Engineer: The target is a DUF7674 family protein from Nocardioides: MSVRDDSAMMRSSDFVNLVIERVPEAEPKVRENLADNDGELLLHLLMSDLLRLAVSWFDHGMADPLERLLAAVDGGLAEGDDYVKGAVAVSFVDDTGWWESSTQPFIEAWPAGLQAEVDRQRSHRM

The starting design is a 63-residue minibinder: MIILLIKILLKSDNPPIIEFAKRIKFKYDTIESTKASKKERKRLEEIFFREFEKFLFENEKDR

Backbone model:
Amino acid sequence: MSVRDDSAMMRSSDFVNLVIERVPEAEPKVRENLADNDGELLLHLLMSDLLRLAVSWFDHGMADPLERLLAAVDGGLAEGDDYVKGAVAVSFVDDTGWWESSTQPFIEAWPAGLQAEVDRQRSHRM
Amino acid sequence: MIILLIKILLKSDNPPIIEFAKRIKFKYDTIESTKASKKERKRLEEIFFREFEKFLFENEKDR
């Protein structure tokens, strides 16, 4: 799966494979999600777990896994189908609480695509 | 259901409640436009209701 065009957008399973490949530290969360939900991947719930990992890694100075995780999530937003894009927008970006001053240092480290999504959401709330 | 809650909250005369309602409406509209399963949507609605309860407890000083 490498195509960025309208006929080959990243599906939920493709996103999960990307996460495991690039961020093996997150694989336990994928397994937990499947086990908790009778073998069904609930991507919004996984995305919430990924956000918690990212916040924890930011708070503990774990720059390397954080950068790889943010890049994977950014890739999901850029290349994902509507479901993947929606999960990133809702369960990662919005759930960060970008309207709070306390989250700004964390968000300032985000790739440009994720920061653009914050801008898009800010415009919608206006 | 969550749609009814959103409509009620948008009629509030309390700006923090209105802003909360706009945020939840954004999330709901996004989820409705995608292929989230019925099971996942139910789980997310439960989360949204818990967010509302938390919001009410935490916004006492800003109203």
């Amino acid at each position: 799966m490498s195509v960025r065009d309208d006929s080959a957008m990243m599906r939920s399973s493709d996103f999960v494979n990307l996460v495991i490949e690039r961020v093996p530290e997150a694989e336990p969360k994928v397994r937990e999600n499947l086990a908790d939900n009778d073998g069904e991947l609930l991507l919004h719930l996984l995305m919430s777990d990924l956000l918690r990992l990212a916040v924890s890694w930011f708070d503990h100075g774990m720059a390397d896994p954080l950068e790889r995780l943010l890049a994977a999530v950014d890739g999901g937003l850029a290349e994902g189908d509507d479901y993947v894009k929606g999960a990133v927008a809702v369960s990662f970006v919005d759930d960060t609480g970008w309207w709070e001053s306390s989250t700004q240092p964390f968000i300032e480290a985000w790739p440009a695509g994720l920061q653009a999504e914050v801008d898009r959401q800010r415009s919608h709330r206006m | 259901m969550i749609i009814l809650l959103i409509k009620i909250l948008l009629k509030s005369d309390n700006p923090p409640i209105i802003e909360f309602a706009k945020r939840i409406k954004f999330k709901y509209d996004t989820i409705e436009s995608t292929k989230a399963s019925k099971k996942e949507r139910k789980r997310l609605e439960e989360i949204f209701f818990r967010e509302f309860e938390k919001f009410l407890f935490e916004n006492e000083k800003d109203r």

Analyst: All structures and outcomes here are computed predictions, untested by experiment.

Engineer: The first step makes Glu19→Thr and Lys54→Asp in the binder. Is there any binding penalty?

Analyst: None; the prediction is a gain, and both substitutions enter the working design. Glu19, in the binder's helix 2, only grazes target Arg125, and Thr19 has no lasting contact. Position 54, in helix 3, has none before or after. The contacts leave the gain unexplained, and neither substitution can be credited alone.

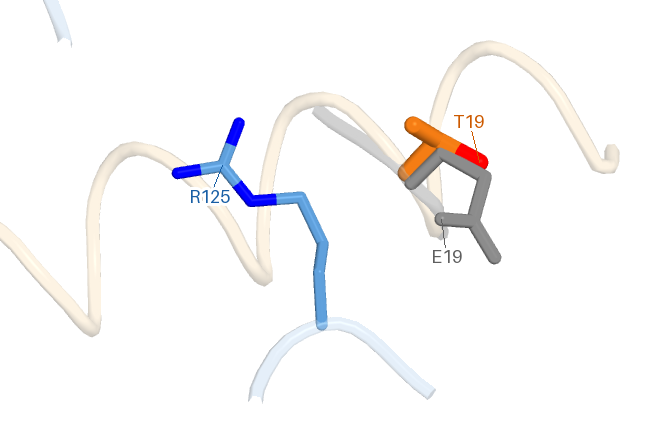
Binder Glu19→Thr beside target Arg125, with the old side chain gray, the new one orange and the target residue blue. In every panel, a dashed line is a polar contact in that particular model; only those that persist from model to model count as bonds in the text.

Engineer: Is Arg23→Val with Phe26→Tyr better, worse or the same as the working design?

Analyst: Far worse in predicted binding. In helix 2, binder Arg23 lies against target Asp94, Trp99 and Arg125 and forms a salt bridge with Asp94. Valine keeps only Trp99. Binder Tyr26 retains phenylalanine's contact with target Gln121, adding packing on Asp94 and hydrogen bonds to Arg120 and Gln121. Meanwhile, binder Lys27 loses its own bridge to Asp94, and binder Ile31 leaves target His44. The losses may outweigh the new bonds.

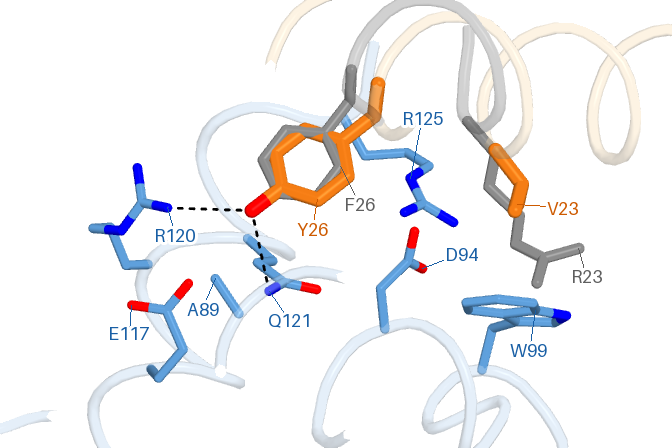
Binder Arg23→Val and Phe26→Tyr among target Asp94, Trp99, Arg120, Gln121 and Arg125.

Engineer: Does Arg23→Gly alone leave the target bound more firmly?

Analyst: No, much less firmly, as modelled. Glycine only brushes target Asp94 and Arg125, giving up the salt bridge and the Trp99 contact. Binder Phe26 picks up target Val90, while binder Thr34 loses target Tyr83. This step isolates position 23, where arginine's reach and charge probably both matter, though glycine may also loosen the helix.

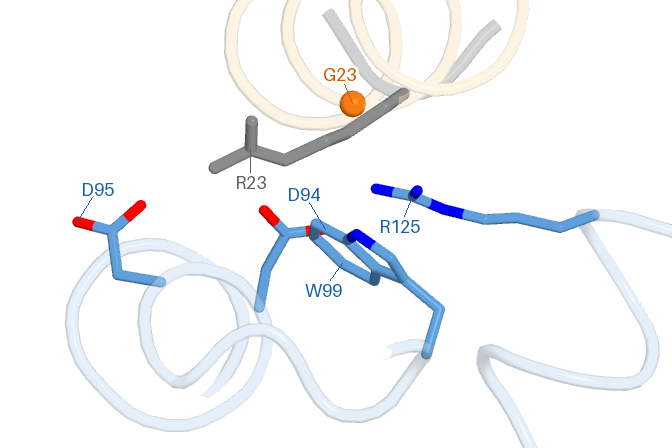
Binder Arg23→Gly with target Asp94, Asp95, Trp99 and Arg125.

Engineer: Classify Lys39→Glu with Glu40→Gln: affinity-enhancing, affinity-reducing or neutral?

Analyst: Strongly affinity-reducing by prediction, with no reliable bound arrangement. In helix 3, binder Lys39 pairs with target Asp38 and hydrogen-bonds to the backbone of target Asn37. Binder Glu40 nestles against the target's Leu42, His44 and Tyr83, hydrogen-bonding to Tyr83 and to the backbone of Leu43 and His44. Glu39 might repel Asp38, and neutral glutamine might accept those hydrogen bonds less well, but the effects cannot be separated.

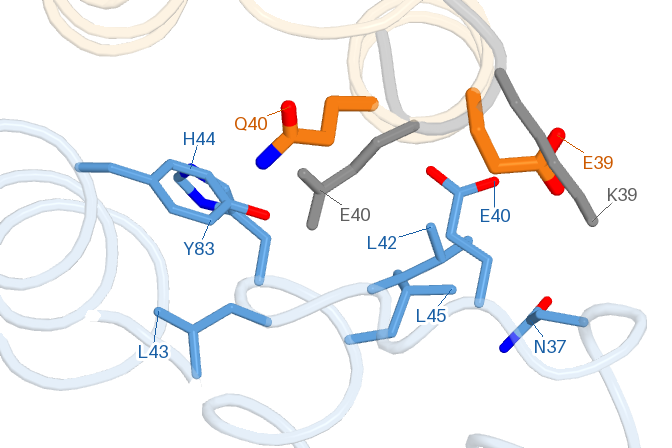
Binder Lys39→Glu and Glu40→Gln, overlaid on the working design's pose, near target Asn37, Leu43, His44 and Tyr83.

Engineer: Is the effect of binder Glu40→Asp on affinity positive, negative or null?

Analyst: The computed effect is sharply negative. The variant cannot be placed with confidence, so its contacts are unknown. Aspartate keeps the charge but is one carbon shorter, suggesting that the carboxylate needs glutamate's length to reach target Tyr83 and the backbone at Leu43 and His44.

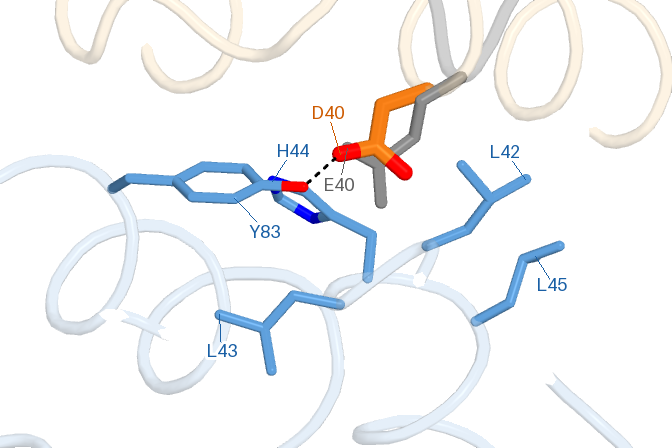
Binder Glu40→Asp beside target Leu42, Leu43, His44 and Tyr83.

Engineer: Suppose Ala36→Phe is introduced. What happens to binding?

Analyst: It is expected to weaken greatly, and no dependable complex emerges. Ala36, in the loop between the binder's helices 2 and 3, makes only glancing contact with target Tyr83. A bulky ring may crowd that spot or reshape the loop, although so light a contact cannot establish the cause.

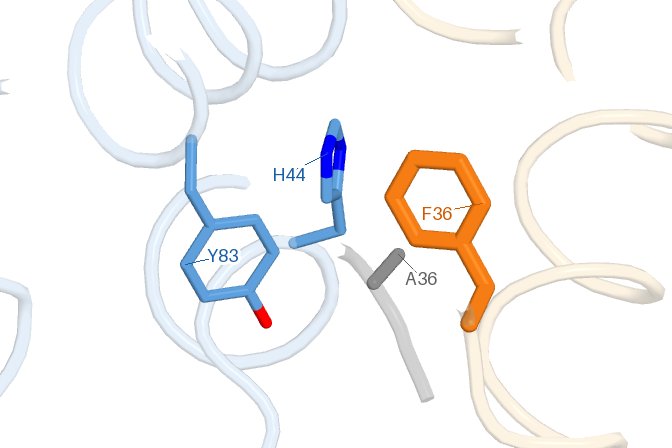
Binder Ala36→Phe near target His44 and Tyr83.

Engineer: Any binding penalty from Lys35→Pro with Ser37→Pro?

Analyst: Essentially none is predicted, and no bonus either, so neither is kept. In the same binder loop, Pro35 rests on target Tyr83, which lysine only skims. Pro37 exchanges serine's hydrogen bond to the target's Glu40 for packing against that residue, Leu42 and Tyr83. The extra packing may roughly offset the lost bond.

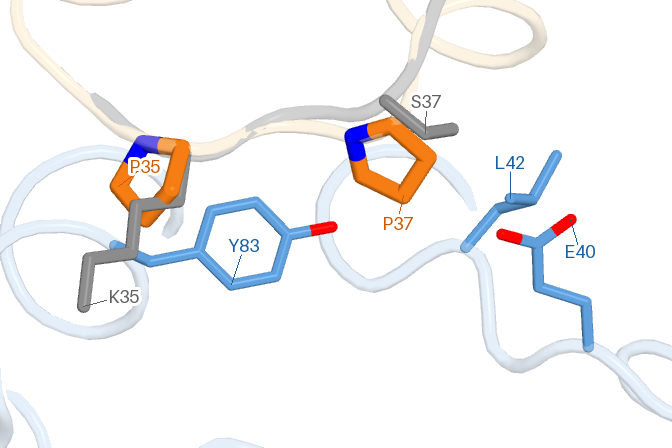
Binder Lys35→Pro and Ser37→Pro with target Glu40, Leu42 and Tyr83.

Engineer: Is a binder with Phe26→Pro and Glu40→Lys better, worse or the same?

Analyst: Much worse in the prediction, with its placement uncertain. In the working design, Phe26 leans on target Gln121, and binder Glu40 bonds to the target's backbone and Tyr83. Proline could disrupt helix 2, while lysine cannot accept hydrogen bonds as a carboxylate does. Either could account for the drop.

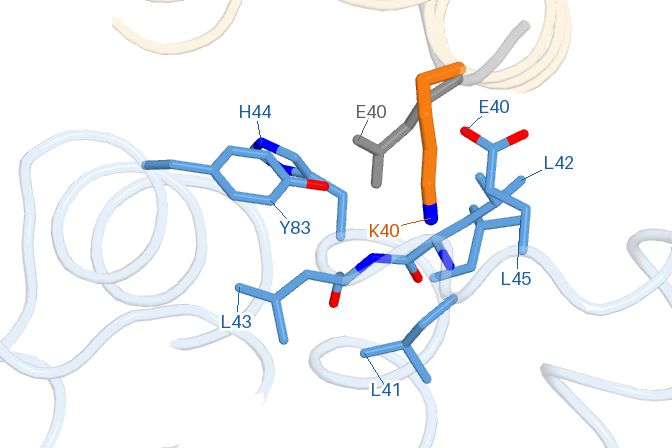
Binder Glu40→Lys, superimposed on the working design's pose, beside target Leu42, Leu43, His44 and Tyr83.

Engineer: Do Arg23→Tyr and Thr34→Met give a firmer hold on the target?

Analyst: No, the modelled hold is far weaker, with no trustworthy pose. Tyrosine lacks the charge that binder Arg23 offers target Asp94. Binder Thr34, at the end of helix 2, fits against target Asp82 and Tyr83, where methionine may be too long. How much each contributes is unresolved.

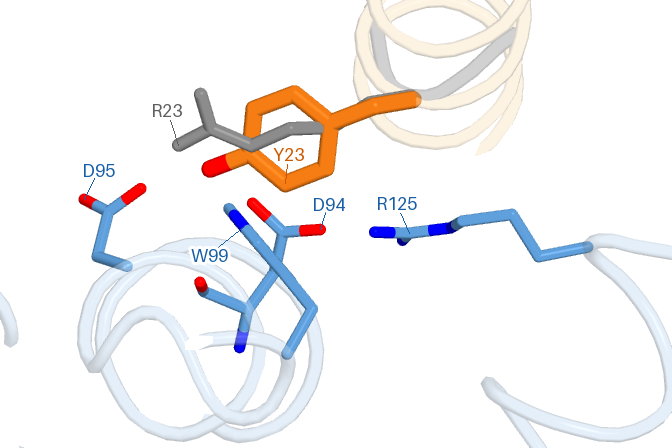
Binder Arg23→Tyr, laid onto the working design's pose, with target Asp94, Asp95, Trp99 and Arg125.

Engineer: How does Thr34→Val alone classify: enhancing, reducing or neutral?

Analyst: Heavily affinity-reducing, as computed, and the binding geometry becomes uncertain. Valine is nearly threonine's size, so the original packing against target Asp82 and Tyr83 does not readily explain this. The hydroxyl that valine replaces with a methyl may suit those polar neighbours or help stabilize the end of the binder's helix.

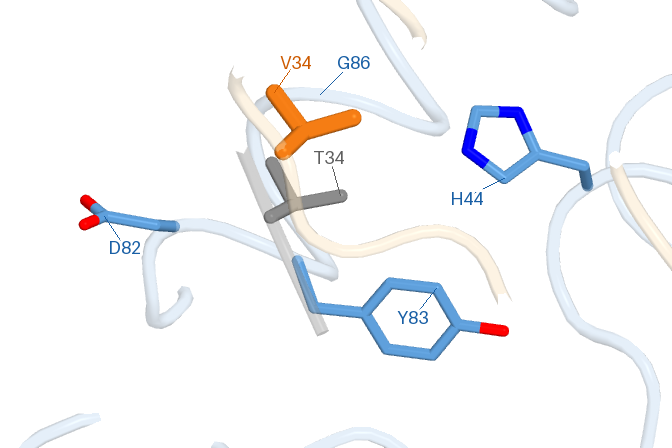
Binder Thr34→Val among target His44, Asp82, Tyr83 and Gly86.

Engineer: Does Ile31→Asp have a positive, negative or null effect on affinity?

Analyst: A large negative one is predicted, without a credible bound structure. Ile31 extends from the binder's helix 2 to lie against target His44. Aspartate probably removes useful nonpolar surface and introduces a charge that is costly to shield from water.

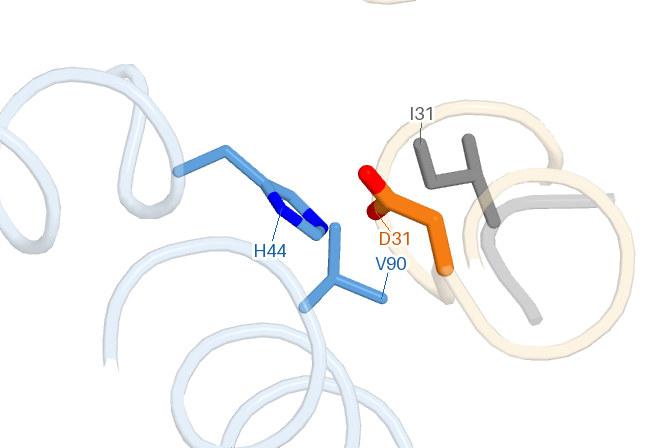
Binder Ile31→Asp, overlaid on the working design's pose, near target His44 and Val90.

Engineer: Suppose the binder carries Arg23→Gln and Glu40→Gly. What happens?

Analyst: Predicted binding falls steeply, and the variant has no well-defined position on the target. Glutamine cannot reproduce arginine's salt bridge to target Asp94, and glycine has no side chain to reach target Leu43, His44 or Tyr83. Both positions are sensitive when changed alone, so both may contribute.

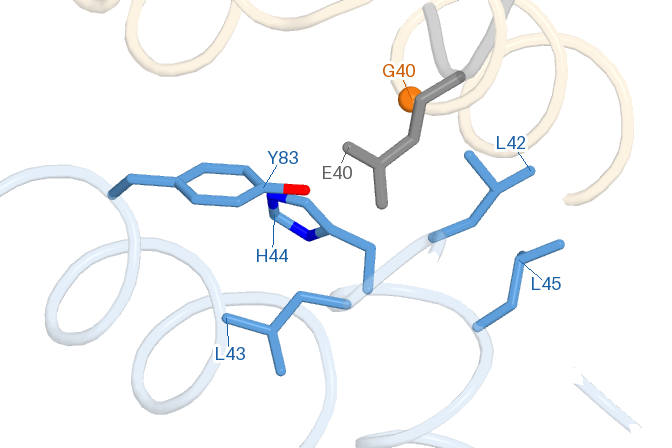
Binder Glu40→Gly, set onto the working design's pose, beside target Leu42, Leu43, His44 and Tyr83.

Engineer: Is there a binding penalty for Lys27→Leu with Glu51→Asp?

Analyst: Yes, a heavy computed penalty, and the new contacts cannot be assigned reliably. Binder Lys27, in helix 2, lies across target Val90 and Asp94 and forms salt bridges with Asp94 and Asp95. Leucine could supply packing but no charge. Binder Glu51, in helix 3, sits close to the similarly negative Asp95, and aspartate retains that charge. The missing bridges are a plausible cause, though this step does not isolate them.

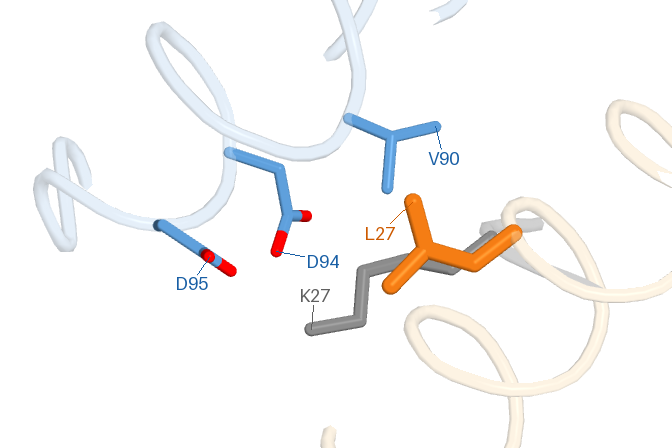
Binder Lys27→Leu, superimposed on the working design's pose, with target Val90, Asp94 and Asp95.

Engineer: Is Leu44→Ala better, worse or the same for binding?

Analyst: Far worse, as modelled. Leu44, in the binder's helix 3, presses against target His44, whereas alanine makes no steady contact. Binder Ile31 also loses His44, and binder Ser37 and Lys39 lose their hydrogen bonds to target Glu40 and the Asn37 backbone, respectively. Leucine's bulk seems to help seat this whole region.

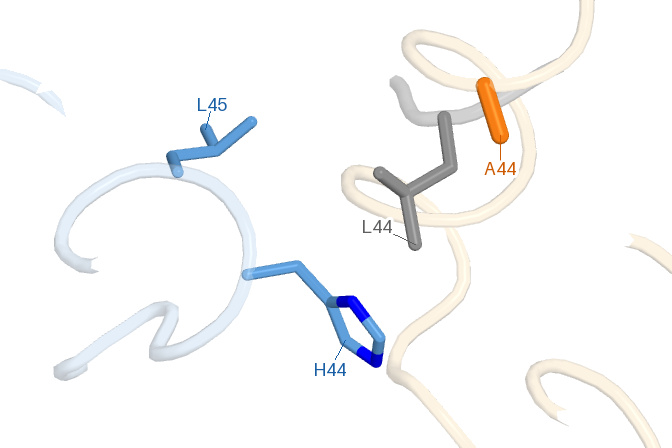
Binder Leu44→Ala beside target His44 and Leu45.

Engineer: With Lys27→Asn, is the target held more firmly than by the working design?

Analyst: No, far less firmly in the prediction, which yields no convincing pose. Asparagine is polar but short and neutral, so it cannot replace the salt bridges to target Asp94 and Asp95. Together with the leucine variant, this suggests that binder position 27 needs a long, positive side chain.

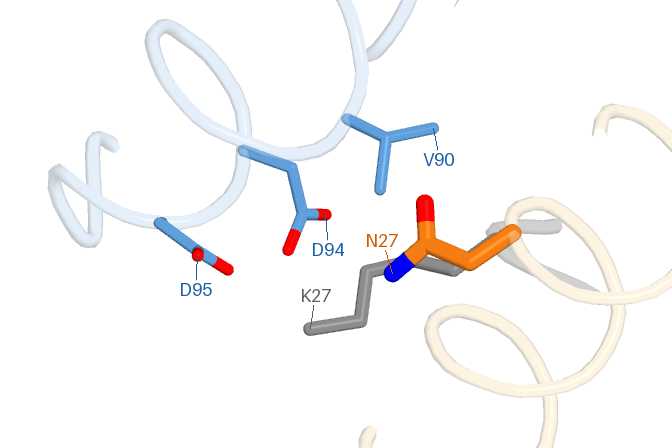
Binder Lys27→Asn, laid onto the working design's pose, near target Val90, Asp94 and Asp95.

Engineer: Classify Glu51→Tyr as affinity-enhancing, affinity-reducing or neutral.

Analyst: Affinity-enhancing by prediction, so it joins the working design. Binder Glu51 places a negative charge near target Asp95, whereas tyrosine hydrogen-bonds to that residue. Binder Lys27 also gains a hydrogen bond to the backbone of target Val90, although binder Thr34 loses its packing with target Tyr83. Replacing a repelling charge with a neutral hydrogen-bond donor probably explains the gain.

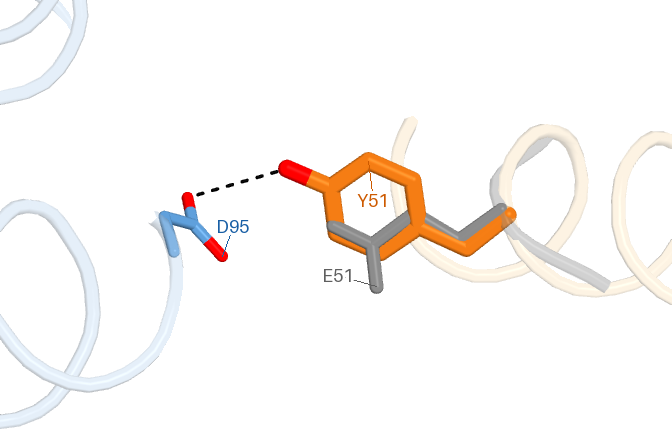
Binder Glu51→Tyr beside target Asp95.

Engineer: Is the effect of Ile18→Arg positive, negative or null?

Analyst: Strongly negative for predicted affinity, so isoleucine stays. Neither residue at this helix 2 position has a stable target contact, yet binder Arg23 loses a salt bridge to target Asp95 that is present in the updated working design. The effect appears indirect, perhaps because arginine disturbs the binder's own packing.

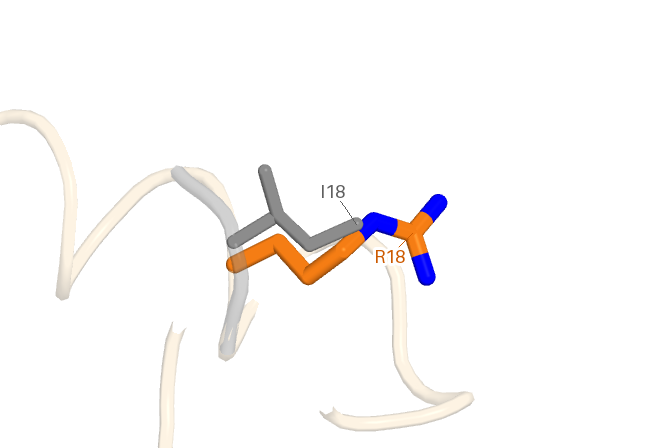
Binder Ile18→Arg, with no target residue close enough to be drawn.

Engineer: Which design is best overall?

Analyst: The one carrying Glu19→Thr, Glu51→Tyr and Lys54→Asp, which has a confidently modelled interface and is predicted to improve on the start: MIILLIKILLKSDNPPIITFAKRIKFKYDTIESTKASKKERKRLEEIFFRYFEDFLFENEKDR

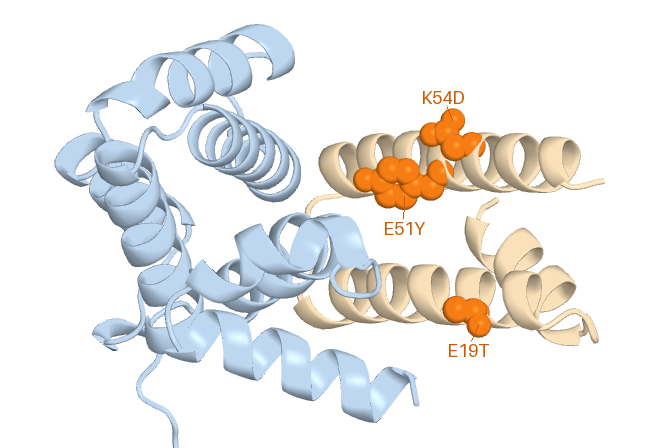
The final complex, with the target pale blue, the binder pale orange and the side chains that differ from the start as orange spheres.

Engineer: What does this target want from a binder?

Analyst: At the target's acidic Asp94 and Asp95, the predictions favor long, positive side chains, supplied by binder Arg23 and Lys27, which also pack against target Trp99 and Val90, respectively. Nearby, at binder position 51, they prefer tyrosine's neutral hydrogen-bond donor to another acid.

Around target His44 and Tyr83, they favor a full-length glutamate at binder position 40 to reach the target's backbone, substantial nonpolar side chains at 31 and 44, and threonine at 34. Binder Lys39 complements target Asp38 and binder Phe26 adds packing, though neither is changed alone. The binder's loop tolerates prolines at 35 and 37 together, without benefit.

The predictions argue against removing the binder's positive charges at 23 or 27, shortening or neutralizing its Glu40, putting an acid at 31, trimming Leu44 or adding a large ring at 36. They also favor keeping binder Ile18, since a residue with no steady target contact may still support those that carry the interface.